# Nanobody mutants against a Lactobacillaceae metal-sulfur cluster biosynthetic enzyme

The target was a metal-sulfur cluster biosynthetic enzyme from Lactobacillaceae, or possibly one domain of it.

Target sequence: MDESQHNRIMAVLTTVIDPELRLDVVNLGFINQVTFDQSGLLVIKLDSATMGCPISAIIEALVKEALAVLPEVVSVRVEHVWQPQWAINHMSPFARMSLGLY

Starting nanobody, numbered sequentially along the chain: QVQLVESGGGLVQPGRSLRLSCAASGYSISYLPAAWYRQAPGKQRELVASIDGNGNTNYADSVKGRFTISRDNGKNTVYLQMNSLKPEDTAVYYCNVWGSKYWGQGTQVTVSS

Folding the sequences together gives this model.
């Protein structure tokens, strides 16, 4: 994944807002890893609080929808990571301050 | 394998300015949340300034109005402009990117007459 492709992918991810917390998924620490191969497969690893978390499924759908605007992306696969589980320390310092979580 | 390298630290007199840089390699840090922390001898590491992927910023009260965090995505670099430096700003300053994921090695800032 070259720098230009990376930047476009990340710019899209910063537009994906969690409907409850009203912060983007990058600030919330939901994005574990982003990989993009030459076949046009984009793999997004999402941090989750638990296996099968319903919130993760909602975020997955929003992420896939947002990334559909990228013409070089043939398919998007979302993988969920919960070991280690998502925790408040995964959030950016900005997000923690915004929510009053120091 | 991401590397963050801080630079711009040094010994300066009170009232002077320094600009710290955090250059990233191995991964683009554009649109990633970033922050500067500092740790003085015998004290816990404290958050100094933060910037998110959309450019929103927050500052510790002790530096508000004197320090400015910024980034240049074209240079894959995060900055801390430190004006009106005081002896209590003496610390090792650390760059942090993507929450707790990536940390630099630190750069020493010493403010002394």
């Amino acid at each position: 994944m070259d720098e230009s492709q990376h930047n476009r992918i990340m710019a899209v991810l910063t537009t994906v807002i969690d409907p409850e917390l009203r912060l983007d998924v990058v600030n919330l620490g939901f994005i574990n890893q982003v990989t993009f191969d030459q076949s046009g497969l984009l793999v997004i690893k999402l941090d989750s609080a638990t296996m099968g978390c319903p919130i993760s499924a909602i975020i997955e759908a929003l992420v896939k929808e947002a990334l559909a605007v990228l013409p070089e992306v043939v398919s998007v696969r979302v993988e969920h990571v919960w070991q280690p589980q998502w925790a408040i320390n995964h959030m950016s310092p900005f997000a923690r301050m915004s929510l009053g979580l120091y | 394998q991401v590397q963050l390298v801080e630079s711009g630290g040094g010994l300066v007199q009170p009232g002077r300015s320094l600009r710290l840089s955090c250059a990233a390699s191995g991964y683009s840090i554009s649109y990633l949340p970033a922050a500067w922390y500092r740790q003085a001898p015998g004290k816990q590491r404290e958050l100094v300034a933060s910037i998110d992927g959309n450019g929103n910023t927050n500052y510790a009260d002790s530096v508000k109005g004197r320090f400015t965090i910024s980034r240049d995505n074209g240079k894959n670099t995060v900055y801390l402009q430190m004006n009106s430096l005081k002896p209590e700003d003496t610390a090792v300053y650390y760059c942090n990117v993507w929450g707790s994921k990536y940390w630099g090695q630190g750069t020493q800032v010493t403010v002394s007459s």

All structures and binding outcomes described here came from a model, and none was measured.

## CDR3 and CDR2 along the target's C-terminal region

The mutation p.Ser100Asp, in CDR3, left predicted affinity essentially unchanged. Serine had only grazed the target's Asn89, whereas aspartate formed a hydrogen bond with it. That bond may merely have repaid the cost of drawing a carboxylate away from water. The starting design remained the template, the best design so far and the basis of the next mutant.

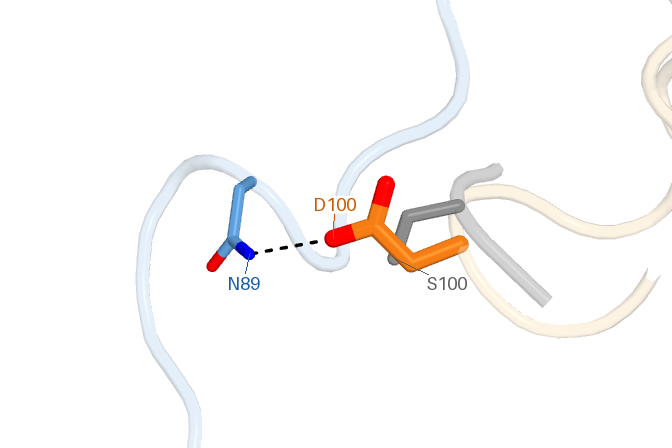
The p.Ser100Asp site beside target Asn89, with the old side chain in gray, the new one in orange and target residues in blue. In every panel, a dashed line is a polar contact in that particular model; a bond that most other predictions lack is treated as absent in the text.

With p.Asn58Leu, in CDR2, predicted affinity rose sharply. Asparagine had rested against the target's Phe94 and Met97; leucine kept both and added Pro93. A hydrocarbon side chain probably suited this nonpolar helical patch better than an amide. Elsewhere, binder Tyr31 reached target Thr14 and binder Ser100 settled against target Asn89, while binder Ala35, Leu47 and Ser50 lost contact with target Pro93, Met97 and Phe94, respectively. This mutant became the template.

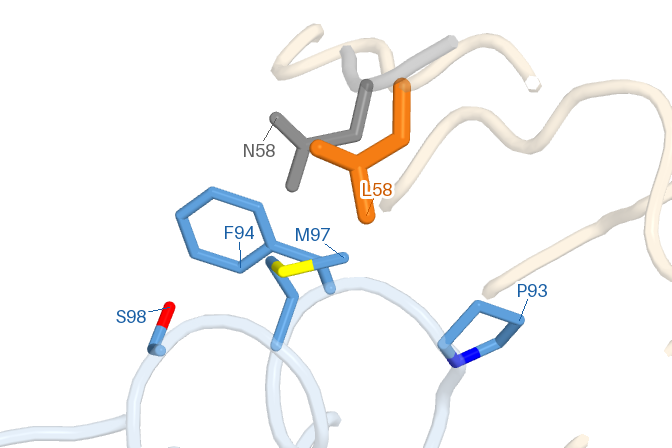
The p.Asn58Leu site with target Pro93, Phe94, Met97 and Ser98.

Nearby in CDR2, p.Asn56Tyr made the nanobody much less likely to bind, by the model. Both side chains lay against the target's Phe94, so the ring found no new partner, and binder Leu58 slipped off target Pro93. The added bulk may have disturbed the loop's fit, although the contacts did not fully explain so large a loss. Asn56 was retained.

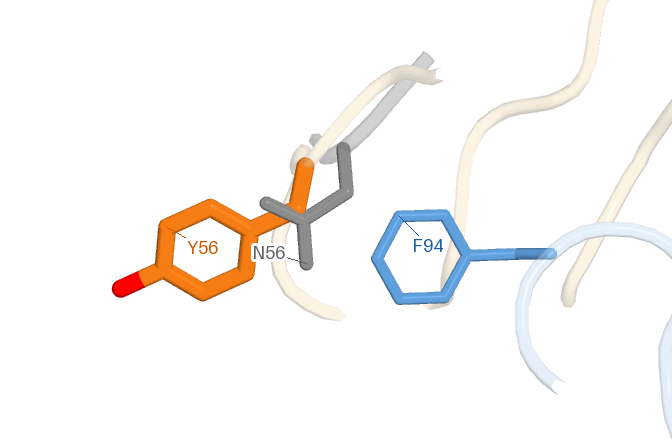
The p.Asn56Tyr site with target Phe94.

## CDR1 on the target's N-terminal helix

The CDR1 mutation p.Tyr31Phe made no appreciable difference to the modelled interface. Phenylalanine covered the same target residues as tyrosine, namely Asn7, Met10, Ala11 and Thr14, which suggested that the hydroxyl contributed little. The template kept its tyrosine.

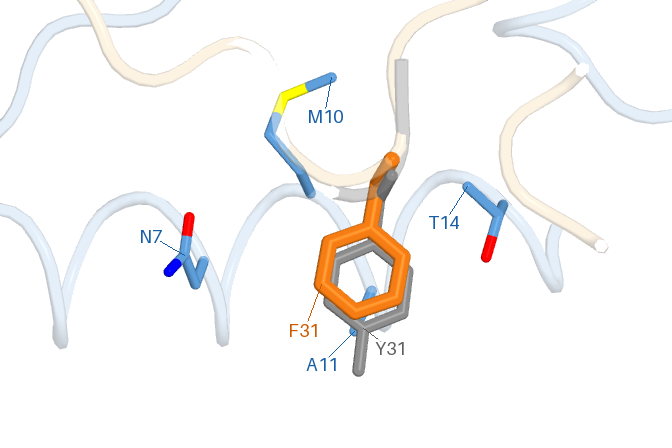
The p.Tyr31Phe site with target Asn7, Met10, Ala11 and Thr14.

Predicted affinity held steady with p.Ser30Asn. Serine had made only marginal contact with the target's Asn7, while asparagine lay against it and hydrogen-bonded to both Asn7 and Glu3. These bonds may have done little more than replace bonds to water, and the mutation was not carried forward.

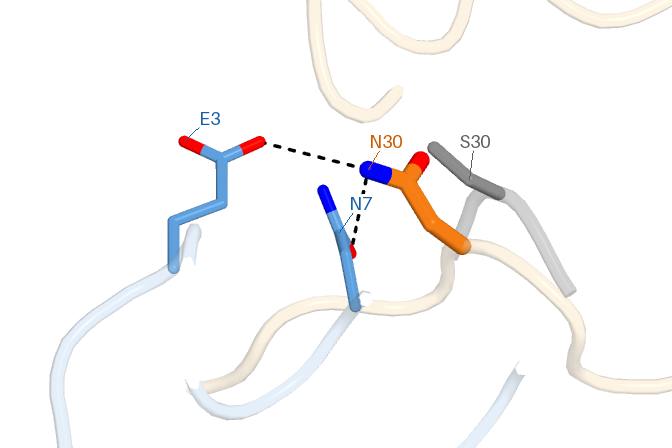
The p.Ser30Asn site with target Glu3 and Asn7.

When p.Tyr31Lys was introduced, the modelled interface deteriorated. Lysine still touched the target's Met10 and Ala11 but gave up Asn7 and Thr14, and binder Ser28 lost its hydrogen bond to target Asn7. Given that phenylalanine had been tolerated, this helix face appeared to favor a broad ring over a flexible, charged chain. Tyr31 stayed.

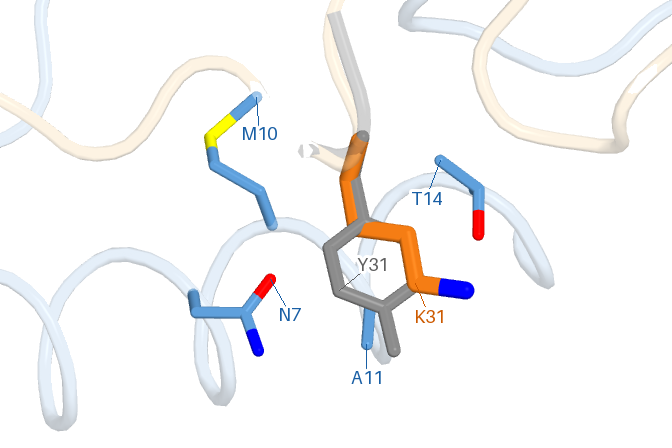
The p.Tyr31Lys site with target Asn7, Met10, Ala11 and Thr14.

## The target surface from Asn89 to Phe94

Predicted affinity fell with p.Ser50Asn, at the base of CDR2. Asparagine preserved serine's contact with the target's Pro93 and added a hydrogen bond to the backbone of Phe94. The bond evidently did not compensate for some other cost, possibly that of fitting a larger side chain into a confined space. The template was unchanged.

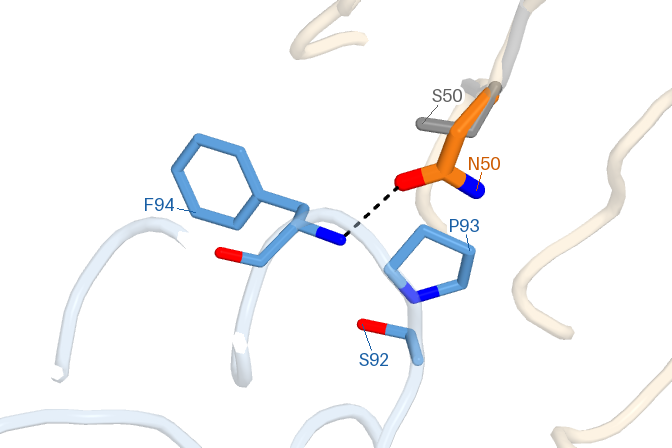
The p.Ser50Asn site with target Ser92, Pro93 and Phe94.

The p.Ser100Thr mutant was, by the model, about as likely to bind as the template. Threonine leaned on the target's Asn89 just as serine had, and its extra methyl group reached nothing new. It was not adopted.

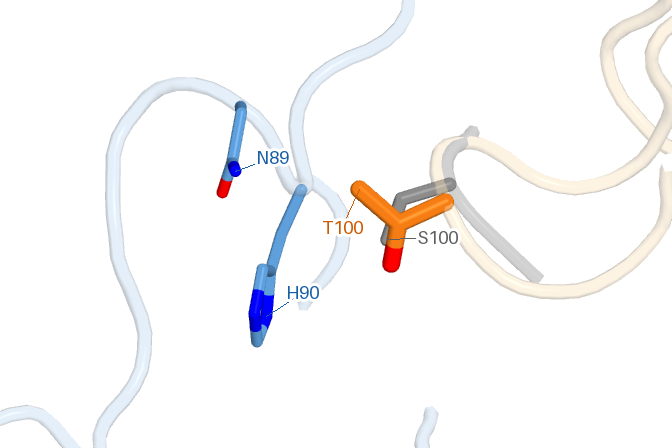
The p.Ser100Thr site with target Asn89 and His90.

At the same position, p.Ser100His improved the modelled interface. Where serine had touched only the target's Asn89, histidine lay against both Asn89 and His90, and its backbone hydrogen-bonded to that of Asn89. Neither aspartate nor threonine had reached His90, so the ring's wider coverage and the accompanying backbone pairing were plausible sources of the gain. His100 entered the template alongside Leu58.

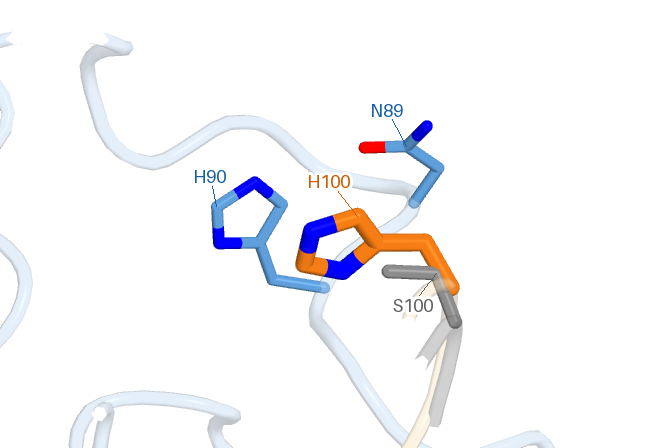
The p.Ser100His site with target Asn89 and His90.

With p.Ser50Arg, predicted affinity fell steeply. Serine had sat against the target's Pro93, but the model could not place the arginine mutant reliably, so no new contacts could be assigned. A long, charged side chain probably could not be accommodated where even asparagine had been unfavorable. Ser50 was kept.

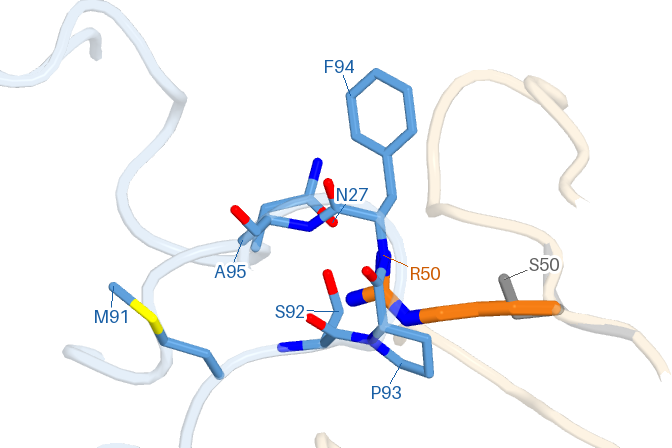
The p.Ser50Arg mutant laid onto the template's pose, with target Asn27, Met91, Ser92, Pro93, Phe94 and Ala95.

## The target's N-terminus and Asn27

In CDR1, p.Ser28Tyr made the nanobody more likely to bind, by the model. Tyrosine gave up serine's hydrogen bond to the target's Asn7, but preserved the contact and backbone hydrogen bond with His6 and extended across Asp2 and Glu3. Binder Ser30 also gained hydrogen bonds to target His6, including one through the backbone. The ring seemed to cover the start of the helix while seating the loop more closely. This mutant became the new template.

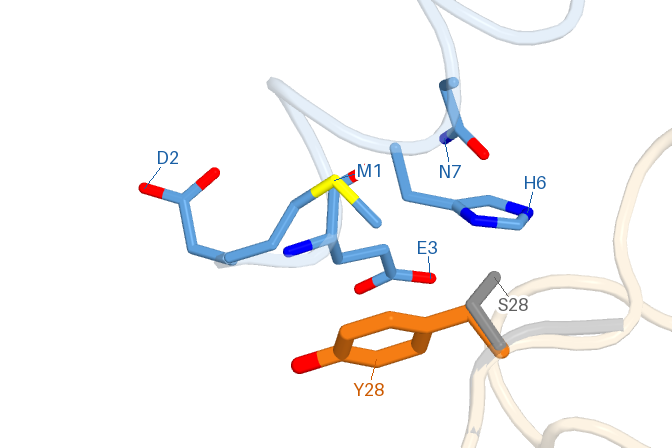
The p.Ser28Tyr site with target Met1, Asp2, Glu3, His6 and Asn7.

The CDR2 mutation p.Asp52Phe caused a large fall in predicted affinity. Aspartate had lain against the target's Asn27 and hydrogen-bonded to it, whereas the mutant yielded no dependable binding arrangement. Phenylalanine could not have supplied that bond and may also have been too bulky. The template retained Asp52.

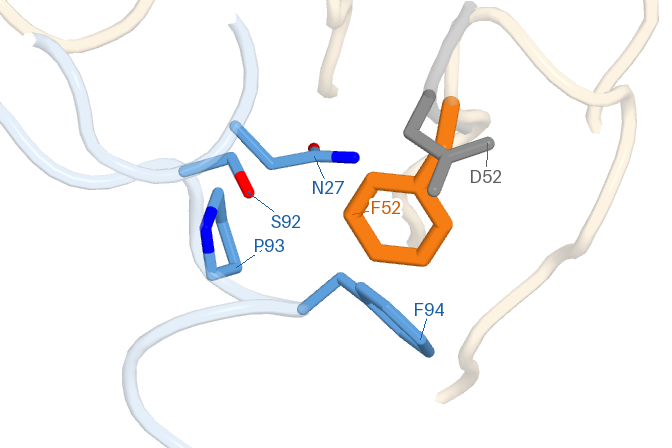
The p.Asp52Phe site with target Asn27, Ser92, Pro93 and Phe94.

After p.Tyr28Asp, the modelled interface deteriorated severely. The tyrosine's contacts with target Asp2, Glu3 and His6 disappeared, as did the hydrogen bonds from binder positions 28 and 30 to His6. The new carboxylate also sat close to the target's negatively charged Glu3. Repulsion probably compounded the loss of the ring, and Tyr28 remained in place.

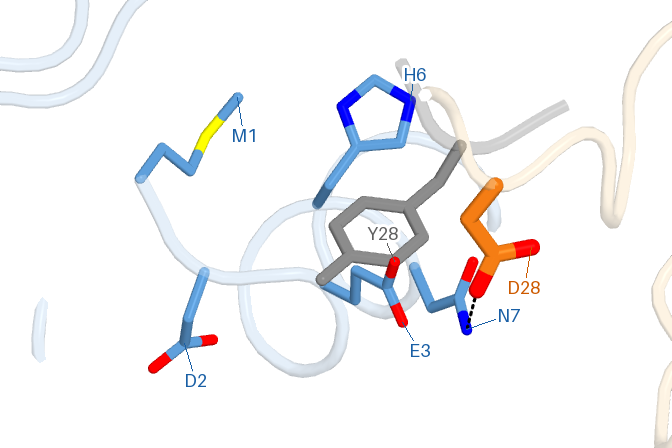
The p.Tyr28Asp site with target Met1, Asp2, Glu3, His6 and Asn7.

## CDR2 and CDR1 across the two contact patches

The p.Ser50Val mutant was far less likely to bind, by the model. Valine added the target's Phe94 and Met97 to serine's contact with Pro93; binder Ala35 and Tyr37 also met target Pro93, and binder Leu47 met target Met97. However, binder Pro33 left target Val26, binder Leu58 left target Pro93, and binder His100 lost its backbone bond to target Asn89. The branched side chain apparently shifted the nanobody into a poorer fit despite the new nonpolar contacts. Like asparagine and arginine, valine was larger than serine, which was again retained.

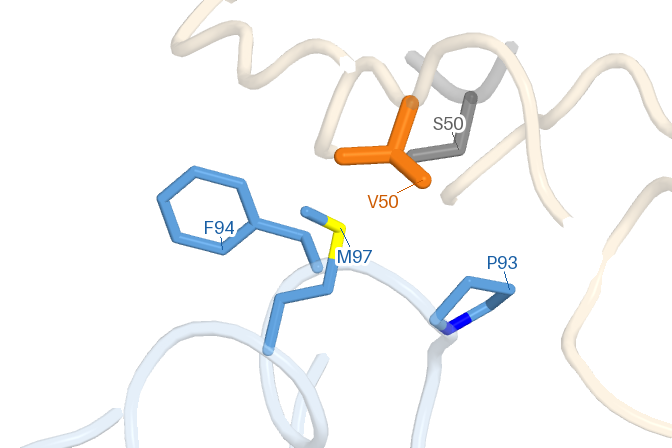
The p.Ser50Val site with target Pro93, Phe94 and Met97.

Predicted affinity dropped markedly with p.Asp52Gln. Glutamine abandoned aspartate's partner, target Asn27, and lay against Phe94 instead. Binder Pro33, Asn56 and Lys101 lost their packing against target Val26, Phe94 and Asn32, respectively. Polarity alone was therefore insufficient: together with the phenylalanine result, this suggested a need for aspartate's short reach or its charge. The mutation was discarded.

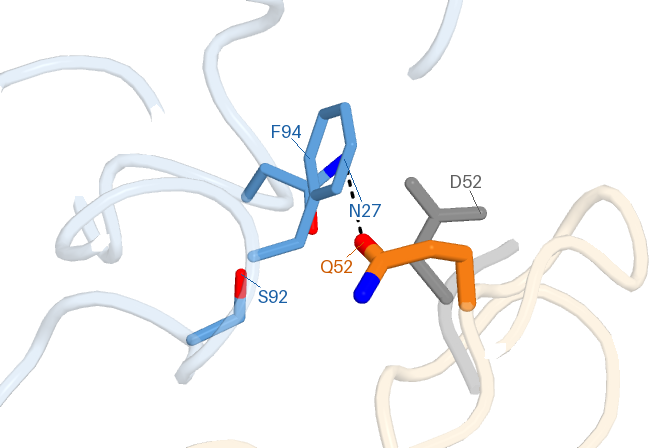
The p.Asp52Gln site with target Asn27, Ser92 and Phe94.

The mutation p.Leu58Pro left the modelled interface about as good as before. Proline kept leucine's contacts with the target's Phe94 and Met97 but not Pro93, while binder Asn54 gained a hydrogen bond to target Asp24. That bond may have offset the loss, or nonpolar character at position 58 may have mattered more than reaching Pro93. Leu58 stayed in the template.

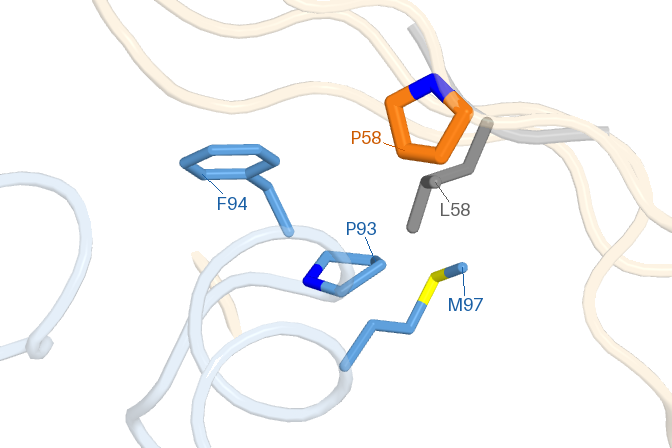
The p.Leu58Pro site with target Pro93, Phe94 and Met97.

With p.Ser30Arg, predicted affinity scarcely moved. Arginine kept the backbone hydrogen bond to the target's His6 and rested against Asn7, but lost serine's other hydrogen bonds to those residues. Binder Lys101 also ceased to pack against target Asn32. As with asparagine, the identity of side chain 30 seemed to matter little, and the template was unchanged.

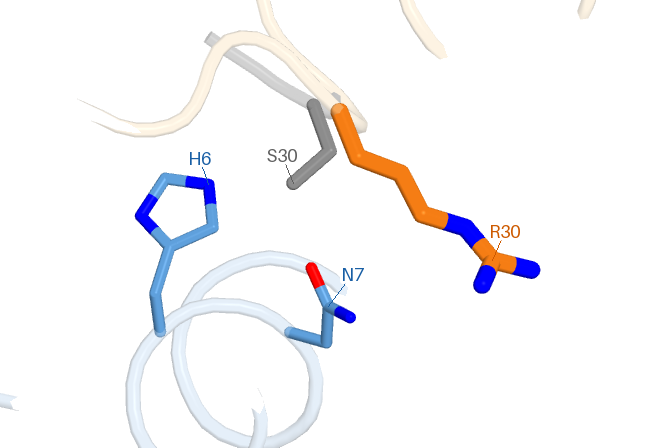
The p.Ser30Arg site with target His6 and Asn7.

## The interface as a whole

The best design was p.Ser28Tyr + p.Asn58Leu + p.Ser100His. Its interface was modelled with confidence, and its predicted affinity was far above that of the starting nanobody.

Final sequence: QVQLVESGGGLVQPGRSLRLSCAASGYYISYLPAAWYRQAPGKQRELVASIDGNGNTLYADSVKGRFTISRDNGKNTVYLQMNSLKPEDTAVYYCNVWGHKYWGQGTQVTVSS

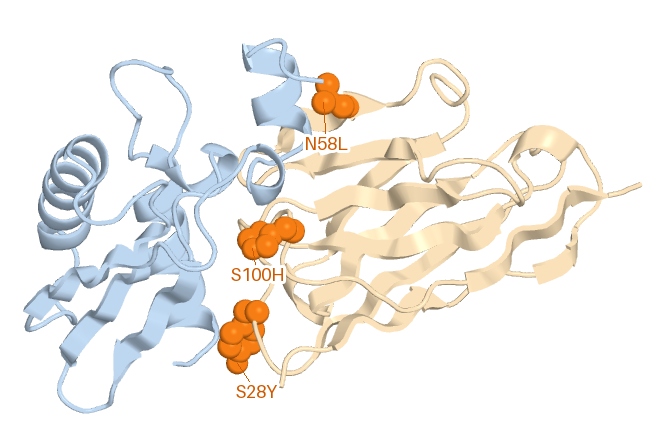
The final complex, with the target in pale blue, the binder in pale orange and the side chains that differ from the start as orange spheres.

The predictions favored a nonpolar residue at binder position 58, leucine or proline, against the target's Phe94 and Met97. Along the target's N-terminal helix they favored aromatic rings: tyrosine at binder position 28 over Asp2, Glu3 and His6, and tyrosine or phenylalanine at binder position 31 over Asn7, Met10, Ala11 and Thr14. Histidine was preferred at binder position 100, against target Asn89 and His90, while binder position 30 tolerated varied polar side chains. Binder Trp98 and Lys101 engaged target Ile31 and Asn32 but were never mutated, so their importance remained untested.

In CDR2, the predictions favored keeping a small serine at position 50 against target Pro93, aspartate at 52 bonded to target Asn27, and asparagine rather than tyrosine at 56 beside target Phe94. They argued against enlarging any of these side chains, placing a negative charge near target Glu3, or exchanging the ring at binder position 31 for lysine. Extra hydrogen bonds or contacts were not enough in themselves, and the model favored additions that also preserved the fit of the surrounding loops.